Engineer: A glutamate on one of the target's helices sits among an arginine, a histidine and a phenylalanine of the binder, an antibody Fv. The target is a MoaD/ThiS family protein from Nitrososphaerota.

Target sequence: MMAVHEDSMIKVSVDYVALIADLMSKHREIIELPRGSSVKDLINKLVARSNGLKDILQEIGVIVIVNGLSSKSNKVLNDGDKVVLLPPASGG

Starting Fv: VH: EVQLVESGGGLVQPGGSLRLSCAASGYDIDDNKMHWVRQAPGKGLEWVGMIFPMDGDIRFNPNFKDRFTISADTSKNTAYLQMNSLRAEDTAVYYCATPGGPYRGMGYWGQGTLVTVSS VL: DIQMTQSPSSLSASVGDRVTITCKSSQSLLFKYIGKDRLAWYQQKPGKAPKLLIYWATSLASGVPSRFSGSGSGTDFTLTISSLQPEDFATYYCQQHRNGVATFGQGTKVEIK

Predicted structure:
Amino acid sequence: MMAVHEDSMIKVSVDYVALIADLMSKHREIIELPRGSSVKDLINKLVARSNGLKDILQEIGVIVIVNGLSSKSNKVLNDGDKVVLLPPASGG
Amino acid sequence: EVQLVESGGGLVQPGGSLRLSCAASGYDIDDNKMHWVRQAPGKGLEWVGMIFPMDGDIRFNPNFKDRFTISADTSKNTAYLQMNSLRAEDTAVYYCATPGGPYRGMGYWGQGTLVTVSS
Amino acid sequence: DIQMTQSPSSLSASVGDRVTITCKSSQSLLFKYIGKDRLAWYQQKPGKAPKLLIYWATSLASGVPSRFSGSGSGTDFTLTISSLQPEDFATYYCQQHRNGVATFGQGTKVEIK
């Protein structure tokens, strides 16, 4: 099995804010991803675990902040990155 | 400024195929839904389907099942509508449309591209 | 499968009239997570792409005159034009987006006398 080695994995911390924290029933967790994974890969891993988060993503979207900067889905994540997920502002 | 430009429309024979393109600028299609909507002459708006590249979701109006496919090339910021087994009733102006940002309805539309299916 | 039914299919009115157009869905459009309905209204003039007027049932889109308003919830929705202007003759569509599917109503043509 060549898919997973410890050098081939990264760990990111994910903070859940407001409605998203309620959906995930927690405020923070550590997520392990293959090296080279993007924000898109992280989001898809999380929505697989929560139908509520999937509904939010589909209907209104999710704002993703990586290390304090708003990020697009194709941003590549690095080991130790701090990711924040929050709902978009209403009306916007 | 968000702009959508459809292309690829034209005259095609029944049973033929055609690929429409929707080139986007002013936003990243990877993060946003892209819808295809058509309007036959003198008729109302009909949703064809959508792609959401963020999670890979693709959905169709059941009326087009198995004849149409939707795809995107995020490196070109372009969405596609592949239409196969075309029929006369597929004659319509085809629009692409996107909400952009938090969903606010389809706020941005292209100008449309005409597809005419006739023998 | 959510059906959208608009009424009337057409109407004629004078400049200054108050116009209402209704839209009914076969199922609730309420999005429970934000308490808003997944319903939009569009205006379309001949030869032009549709223009978004109202989103989330009641929110006015940017640049849309304040004489347009949306109301209703659940399955029953209304577009109101408080004082019809000559430029408002057009066809109006409601559209739902529950479950990632977009369904348009059949349209309401508004003609100005």

Analyst: That is target E59. Numbering runs sequentially along each chain, and binder residues carry VH or VL. All structures and outcomes here are computed, not measured, and may be mistaken.

Engineer: Does VL N99Y/G100N hold onto the target as well as the starting design?

Analyst: Yes, just as well, by prediction. In CDR-L3, the backbone hydrogen bond from VL 99 to target E59 disappears, while the new asparagine rests against Q58. The loss and gain may cancel.

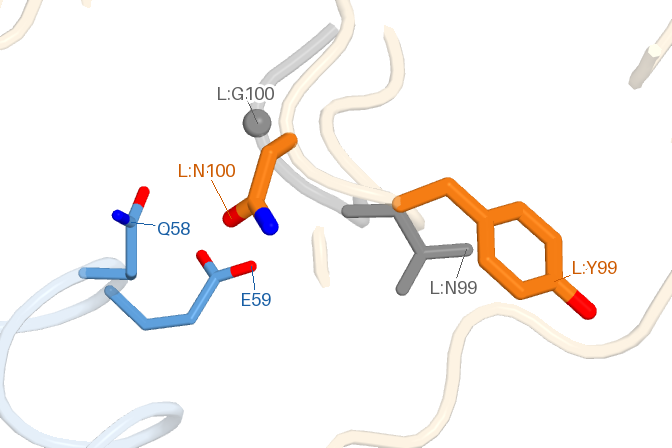
VL N99Y/G100N by target Q58 and E59, with old side chains gray, new ones orange and target residues blue. Each close-up shows one of several predicted models, with close polar atoms joined by dashes; some don't hold up in repeat predictions, and the text doesn't count them.

Engineer: Is VH D55K worse at binding?

Analyst: Yes, it is predicted to be far worse. The CDR-H2 aspartate hydrogen-bonds to target Q58, whereas lysine lies against L57. VH K33, F52 and D57 also lose contacts with Q58, so the swap seems to unsettle a whole network. Positive charge near target K54 may add to the cost.

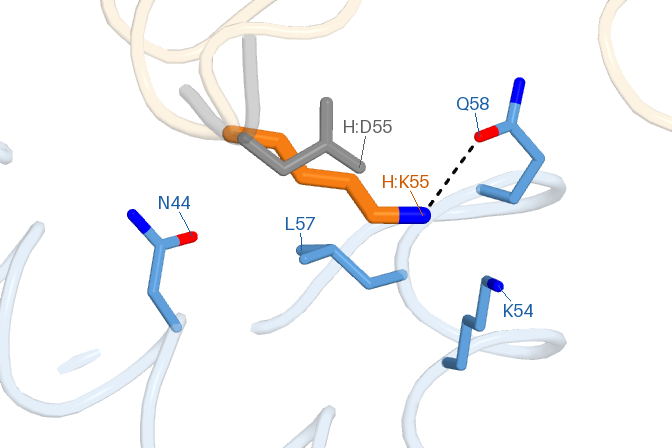
VH D55K with target N44, K54, L57 and Q58.

Engineer: Does VL K36R gain or lose affinity?

Analyst: Neither, in the model. This CDR-L1 lysine only grazes target S90, and arginine grazes S90 and G91. The charge stays the same at a peripheral position, so probably little is at stake.

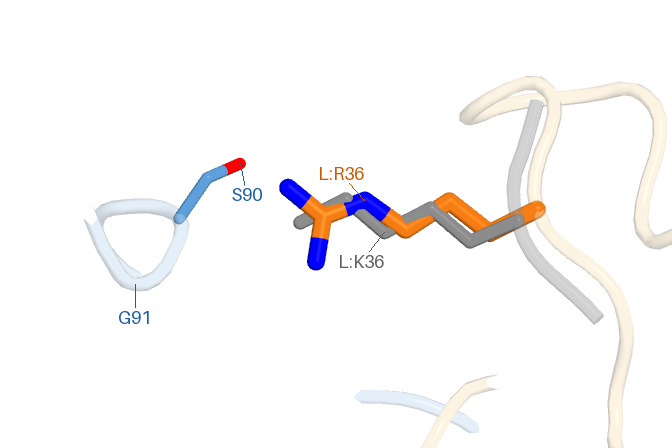
VL K36R with target S90 and G91.

Engineer: Is VL Y55H an upgrade?

Analyst: No, the prediction is a sideways move. The framework tyrosine hydrogen-bonds to the backbone of target G91, and the shorter histidine finds no lasting contact. That bond to the target's tail appears dispensable.

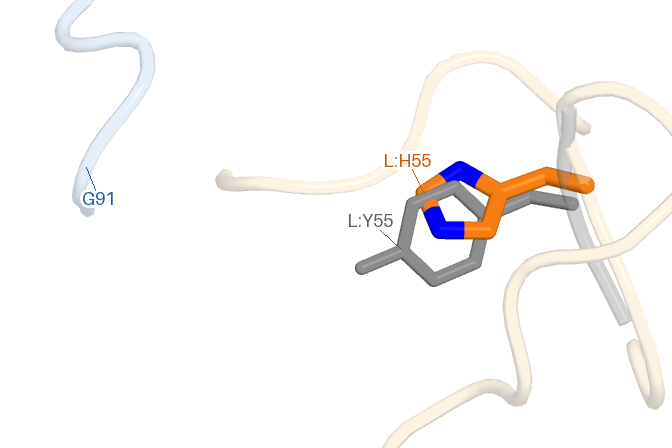
VL Y55H with target G91.

Engineer: Would I regret ordering VH D55Q/P102W?

Analyst: Not really; predicted binding is about unchanged. Glutamine keeps a hydrogen bond to target Q58 and also lies against it and L57. In CDR-H3, tryptophan gives up the proline's contact with target P88. Either swap could mask the other's effect.

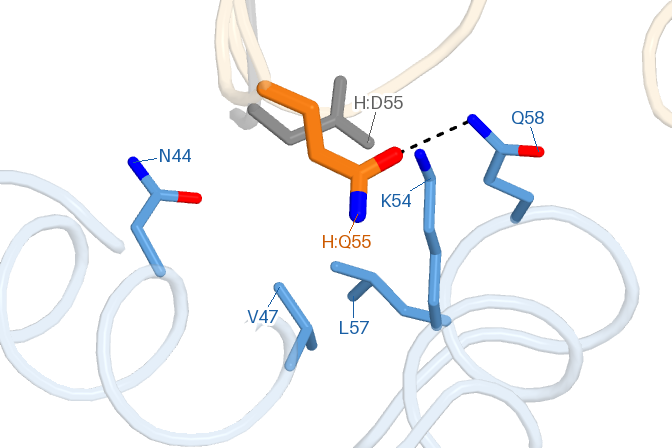
VH D55Q with target L57, Q58 and their neighbors.

Engineer: Does VL R38K/Y55F still hold on as well?

Analyst: Yes, about equally in the model. Lysine preserves the CDR-L1 arginine's salt bridge to target E59, so either positive side chain seems to serve. Phenylalanine lacks the hydroxyl that bonds to target G91 and settles against G92 instead.

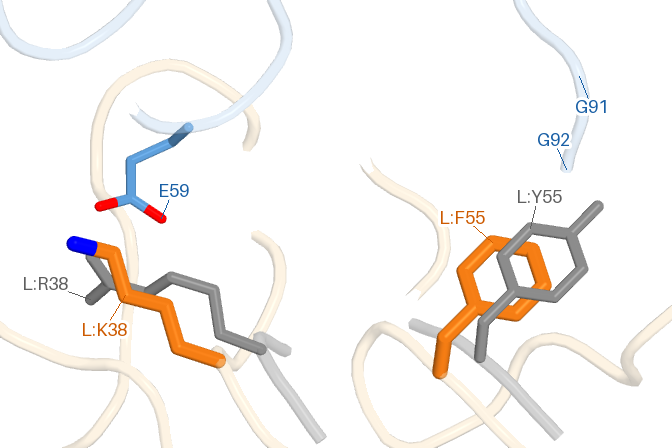
VL R38K/Y55F with target E59, G91 and G92.

Engineer: Is VH F52W worse than the best design so far?

Analyst: Yes, its predicted binding is worse. Both rings sit against target L57 and Q58, but with tryptophan, VH M54 loses L57 and VH D55 loses its bond to Q58. The larger ring may crowd its CDR-H2 neighbors.

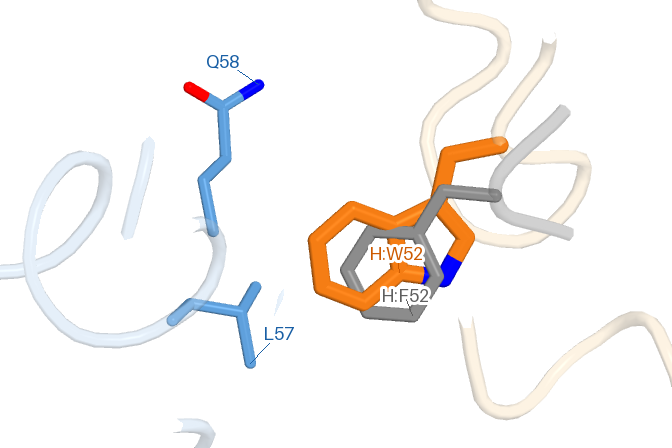
VH F52W with target L57 and Q58.

Engineer: Which way does affinity go with VH G101F?

Analyst: It gains predicted affinity, making this the best design so far. The CDR-H3 glycine has no stable contact, while phenylalanine reaches target G61, V62, I63 and P88. VH Y103 also comes to rest on Q58, E59 and G61. Covering that largely nonpolar patch plausibly outweighs a lost hydrogen bond from VH K33 to Q58.

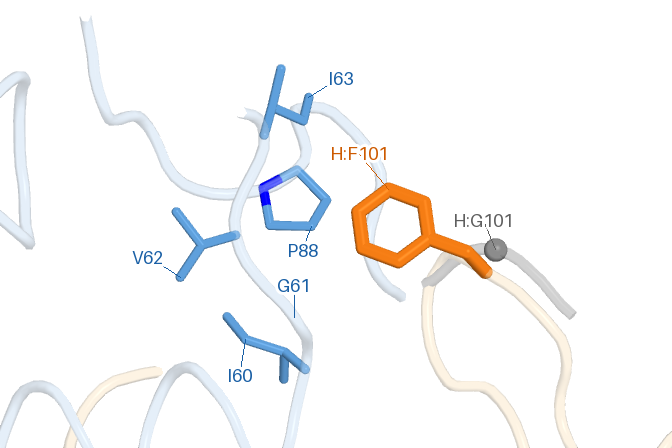
VH G101F with target I60, G61, V62, I63 and P88.

Engineer: Keeping that phenylalanine, is VH M54N an upgrade?

Analyst: No, it's a large predicted downgrade. Methionine touches target L57 and S73, and its backbone bonds to N44. Asparagine loses these and shifts to K40, while VH D55 lets go of Q58. A short polar side chain probably fills this space poorly.

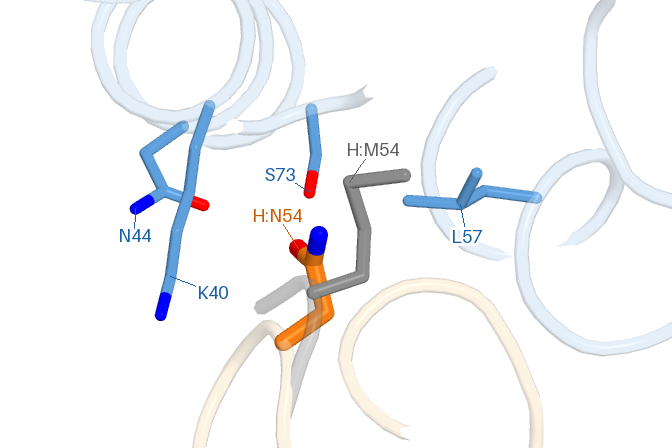
VH M54N with target K40, N44, L57 and S73.

Engineer: Is VL F31E/S59H an order I'd regret?

Analyst: Probably; predicted binding gets far worse. The CDR-L1 phenylalanine covers target D55, I56, E59 and I60. Glutamate abandons that surface and puts negative charge beside target D55. In CDR-L2, histidine loses the serine's bond to the G92 backbone. Lost packing and repulsion are the likelier cause, though the swaps aren't separated.

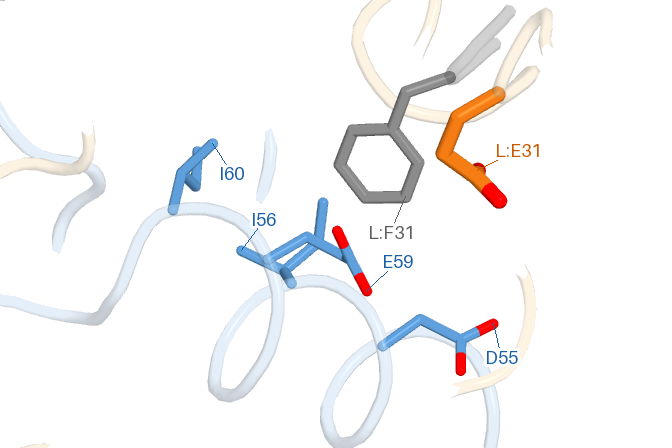
VL F31E with target D55, I56, E59 and I60.

Engineer: Does VH D55L keep its hold on the target?

Analyst: Yes, the modelled hold is even better, and this becomes the best design so far. Leucine trades the hydrogen bond to target Q58 for close packing against L57 and Q58, although VH F52 and M54 lose touch with L57. Nonpolar contact with this helix face apparently more than replaces the bond.

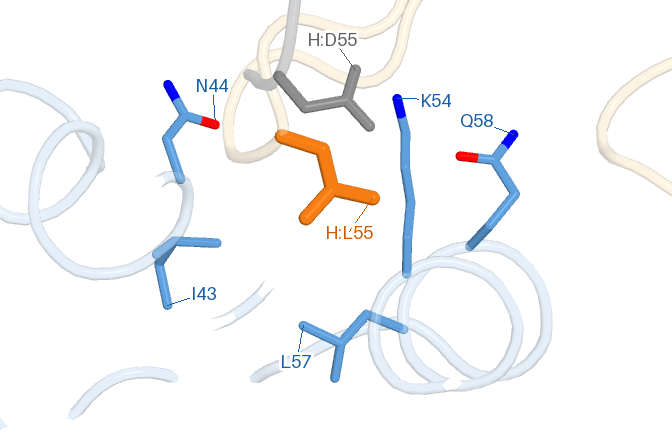
VH D55L with target L57, Q58 and their neighbors.

Engineer: With both swaps carried forward, does VH D30N with VL G100N bind worse?

Analyst: Yes, worse by prediction. In CDR-H1, asparagine keeps the aspartate's hydrogen bond to target S73, and VL 100 goes from grazing Q58 to resting on it. The contacts don't explain the drop. Removing negative charge near target K40 might matter, but neither swap is isolated.

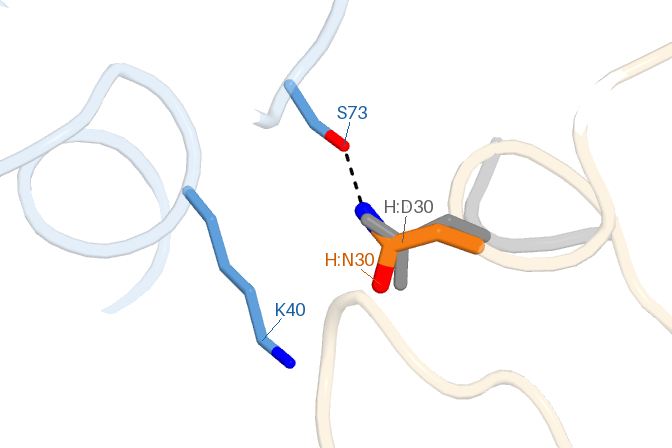
VH D30N with target K40 and S73, the old binder laid onto the new pose.

Engineer: Tell me whether VH R104N loses or gains affinity.

Analyst: Neither gain nor loss is predicted. The CDR-H3 arginine makes no persistent contact, and asparagine adds a hydrogen bond to target E59. That glutamate already has partners in VL, so another may add little.

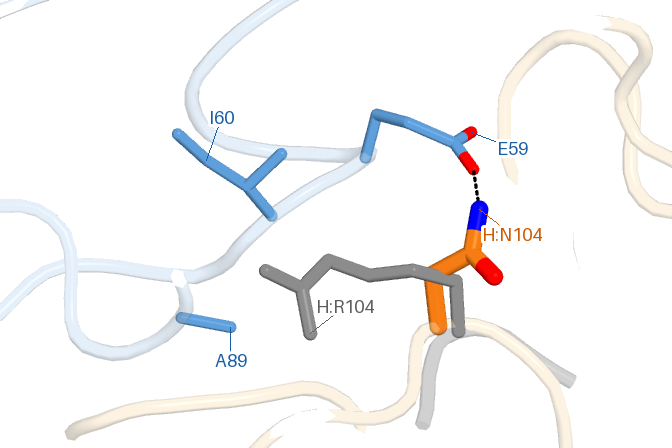
VH R104N with target E59, I60 and A89.

Engineer: Is VH M54L/G56N an upgrade on the best design so far?

Analyst: Yes, a predicted upgrade, and both swaps stay. Methionine touches only target S73 at this stage, while leucine nestles against K40 and I43 and restores the backbone bond to N44. Asparagine hydrogen-bonds to K40, where glycine offers no contact. Both plausibly help secure this helix, but the credit can't be divided.

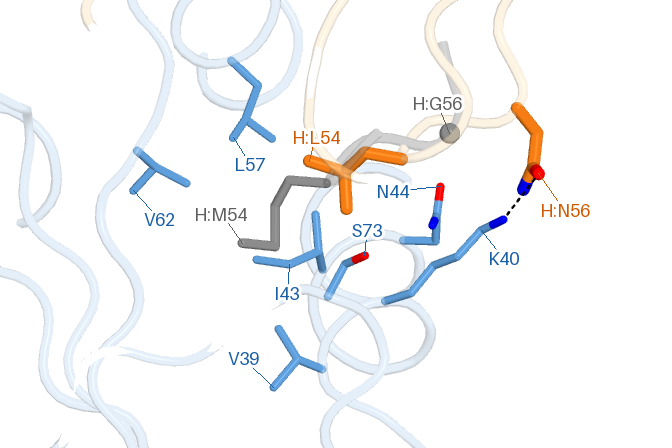
VH M54L/G56N with target K40, I43, N44, S73 and their neighbors.

Engineer: Would I regret adding VH F52L?

Analyst: Probably, since modelled binding gets worse. Leucine still meets target Q58, as phenylalanine does, but VH L55 loses Q58 and VH F101 loses G61. With tryptophan also doing worse, phenylalanine's size and shape seem to suit the surrounding packing.

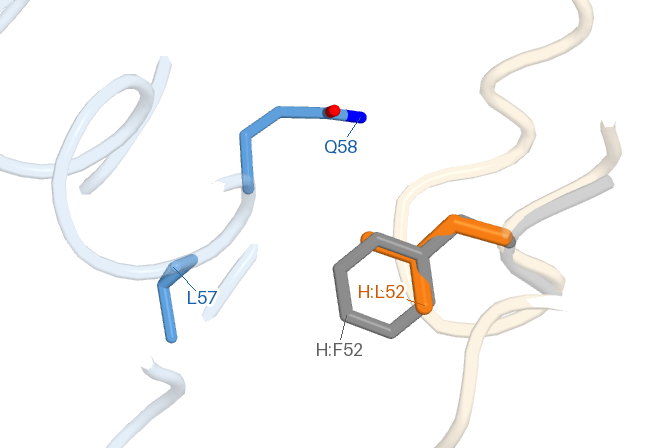
VH F52L with target L57 and Q58.

Engineer: Does VH L55N hold on as well as the best design so far?

Analyst: No, its predicted hold is far weaker. Leucine lies against target L57 and Q58, whereas asparagine merely brushes N44 and L57. VH F52 loses Q58, and VH L54 loses I43 and N44. Like lysine, asparagine fails to engage Q58, which aspartate, glutamine and leucine all do, so that contact may be what steadies the loop.

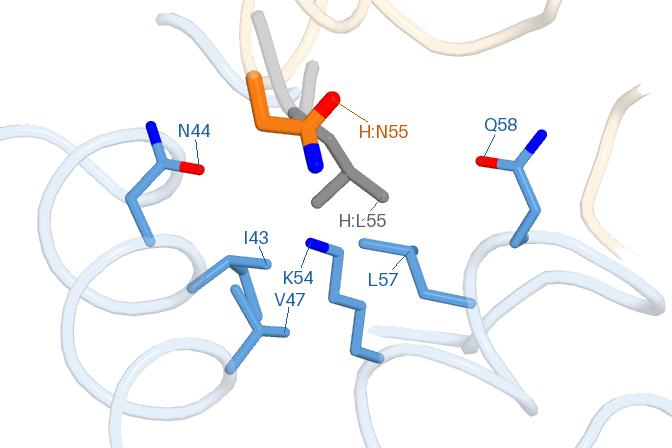
VH L55N with target I43, N44, L57, Q58 and their neighbors.

Engineer: Which design comes out best overall?

Analyst: VH M54L/D55L/G56N/G101F, with VL unchanged. It is predicted to bind far better than the start, and its modelled interface is confident.

Final Fv: VH: EVQLVESGGGLVQPGGSLRLSCAASGYDIDDNKMHWVRQAPGKGLEWVGMIFPLLNDIRFNPNFKDRFTISADTSKNTAYLQMNSLRAEDTAVYYCATPGFPYRGMGYWGQGTLVTVSS VL: DIQMTQSPSSLSASVGDRVTITCKSSQSLLFKYIGKDRLAWYQQKPGKAPKLLIYWATSLASGVPSRFSGSGSGTDFTLTISSLQPEDFATYYCQQHRNGVATFGQGTKVEIK

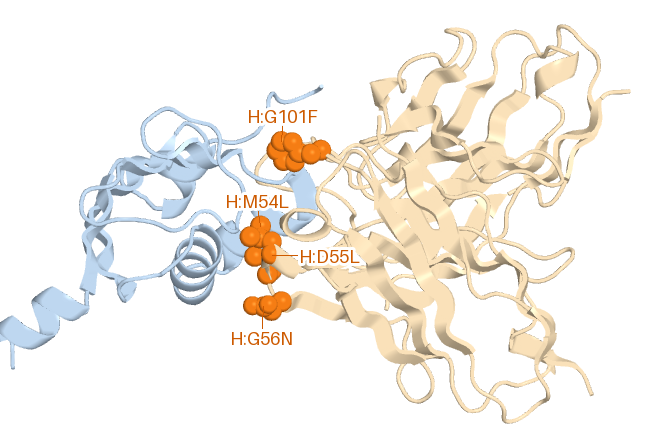
The final complex, with the target pale blue, the binder pale orange and side chains that differ from the start as orange spheres.

Engineer: So what does this target want from a binder?

Analyst: The predictions favor nonpolar packing edged with polar contacts. That means phenylalanine at VH 101 over target G61 to I63 and P88, and phenylalanine at VH 52 with leucine at VH 55 around Q58. Leucine at VH 54 paired with asparagine at VH 56 suits the helix bearing K40, I43 and N44. The favored designs also keep an aromatic ring at VL 31 over target I56, and a positive side chain at VL 38 facing E59. VL 36, VL 55 and VH 104 tolerate the swaps tried without gaining.

The predictions weigh against asparagine at VH 54 or 55, lysine at VH 55, and tryptophan or leucine at VH 52. On the less certain evidence of paired swaps, they also disfavor an acid at VL 31 beside target D55, and removing the charge at VH 30.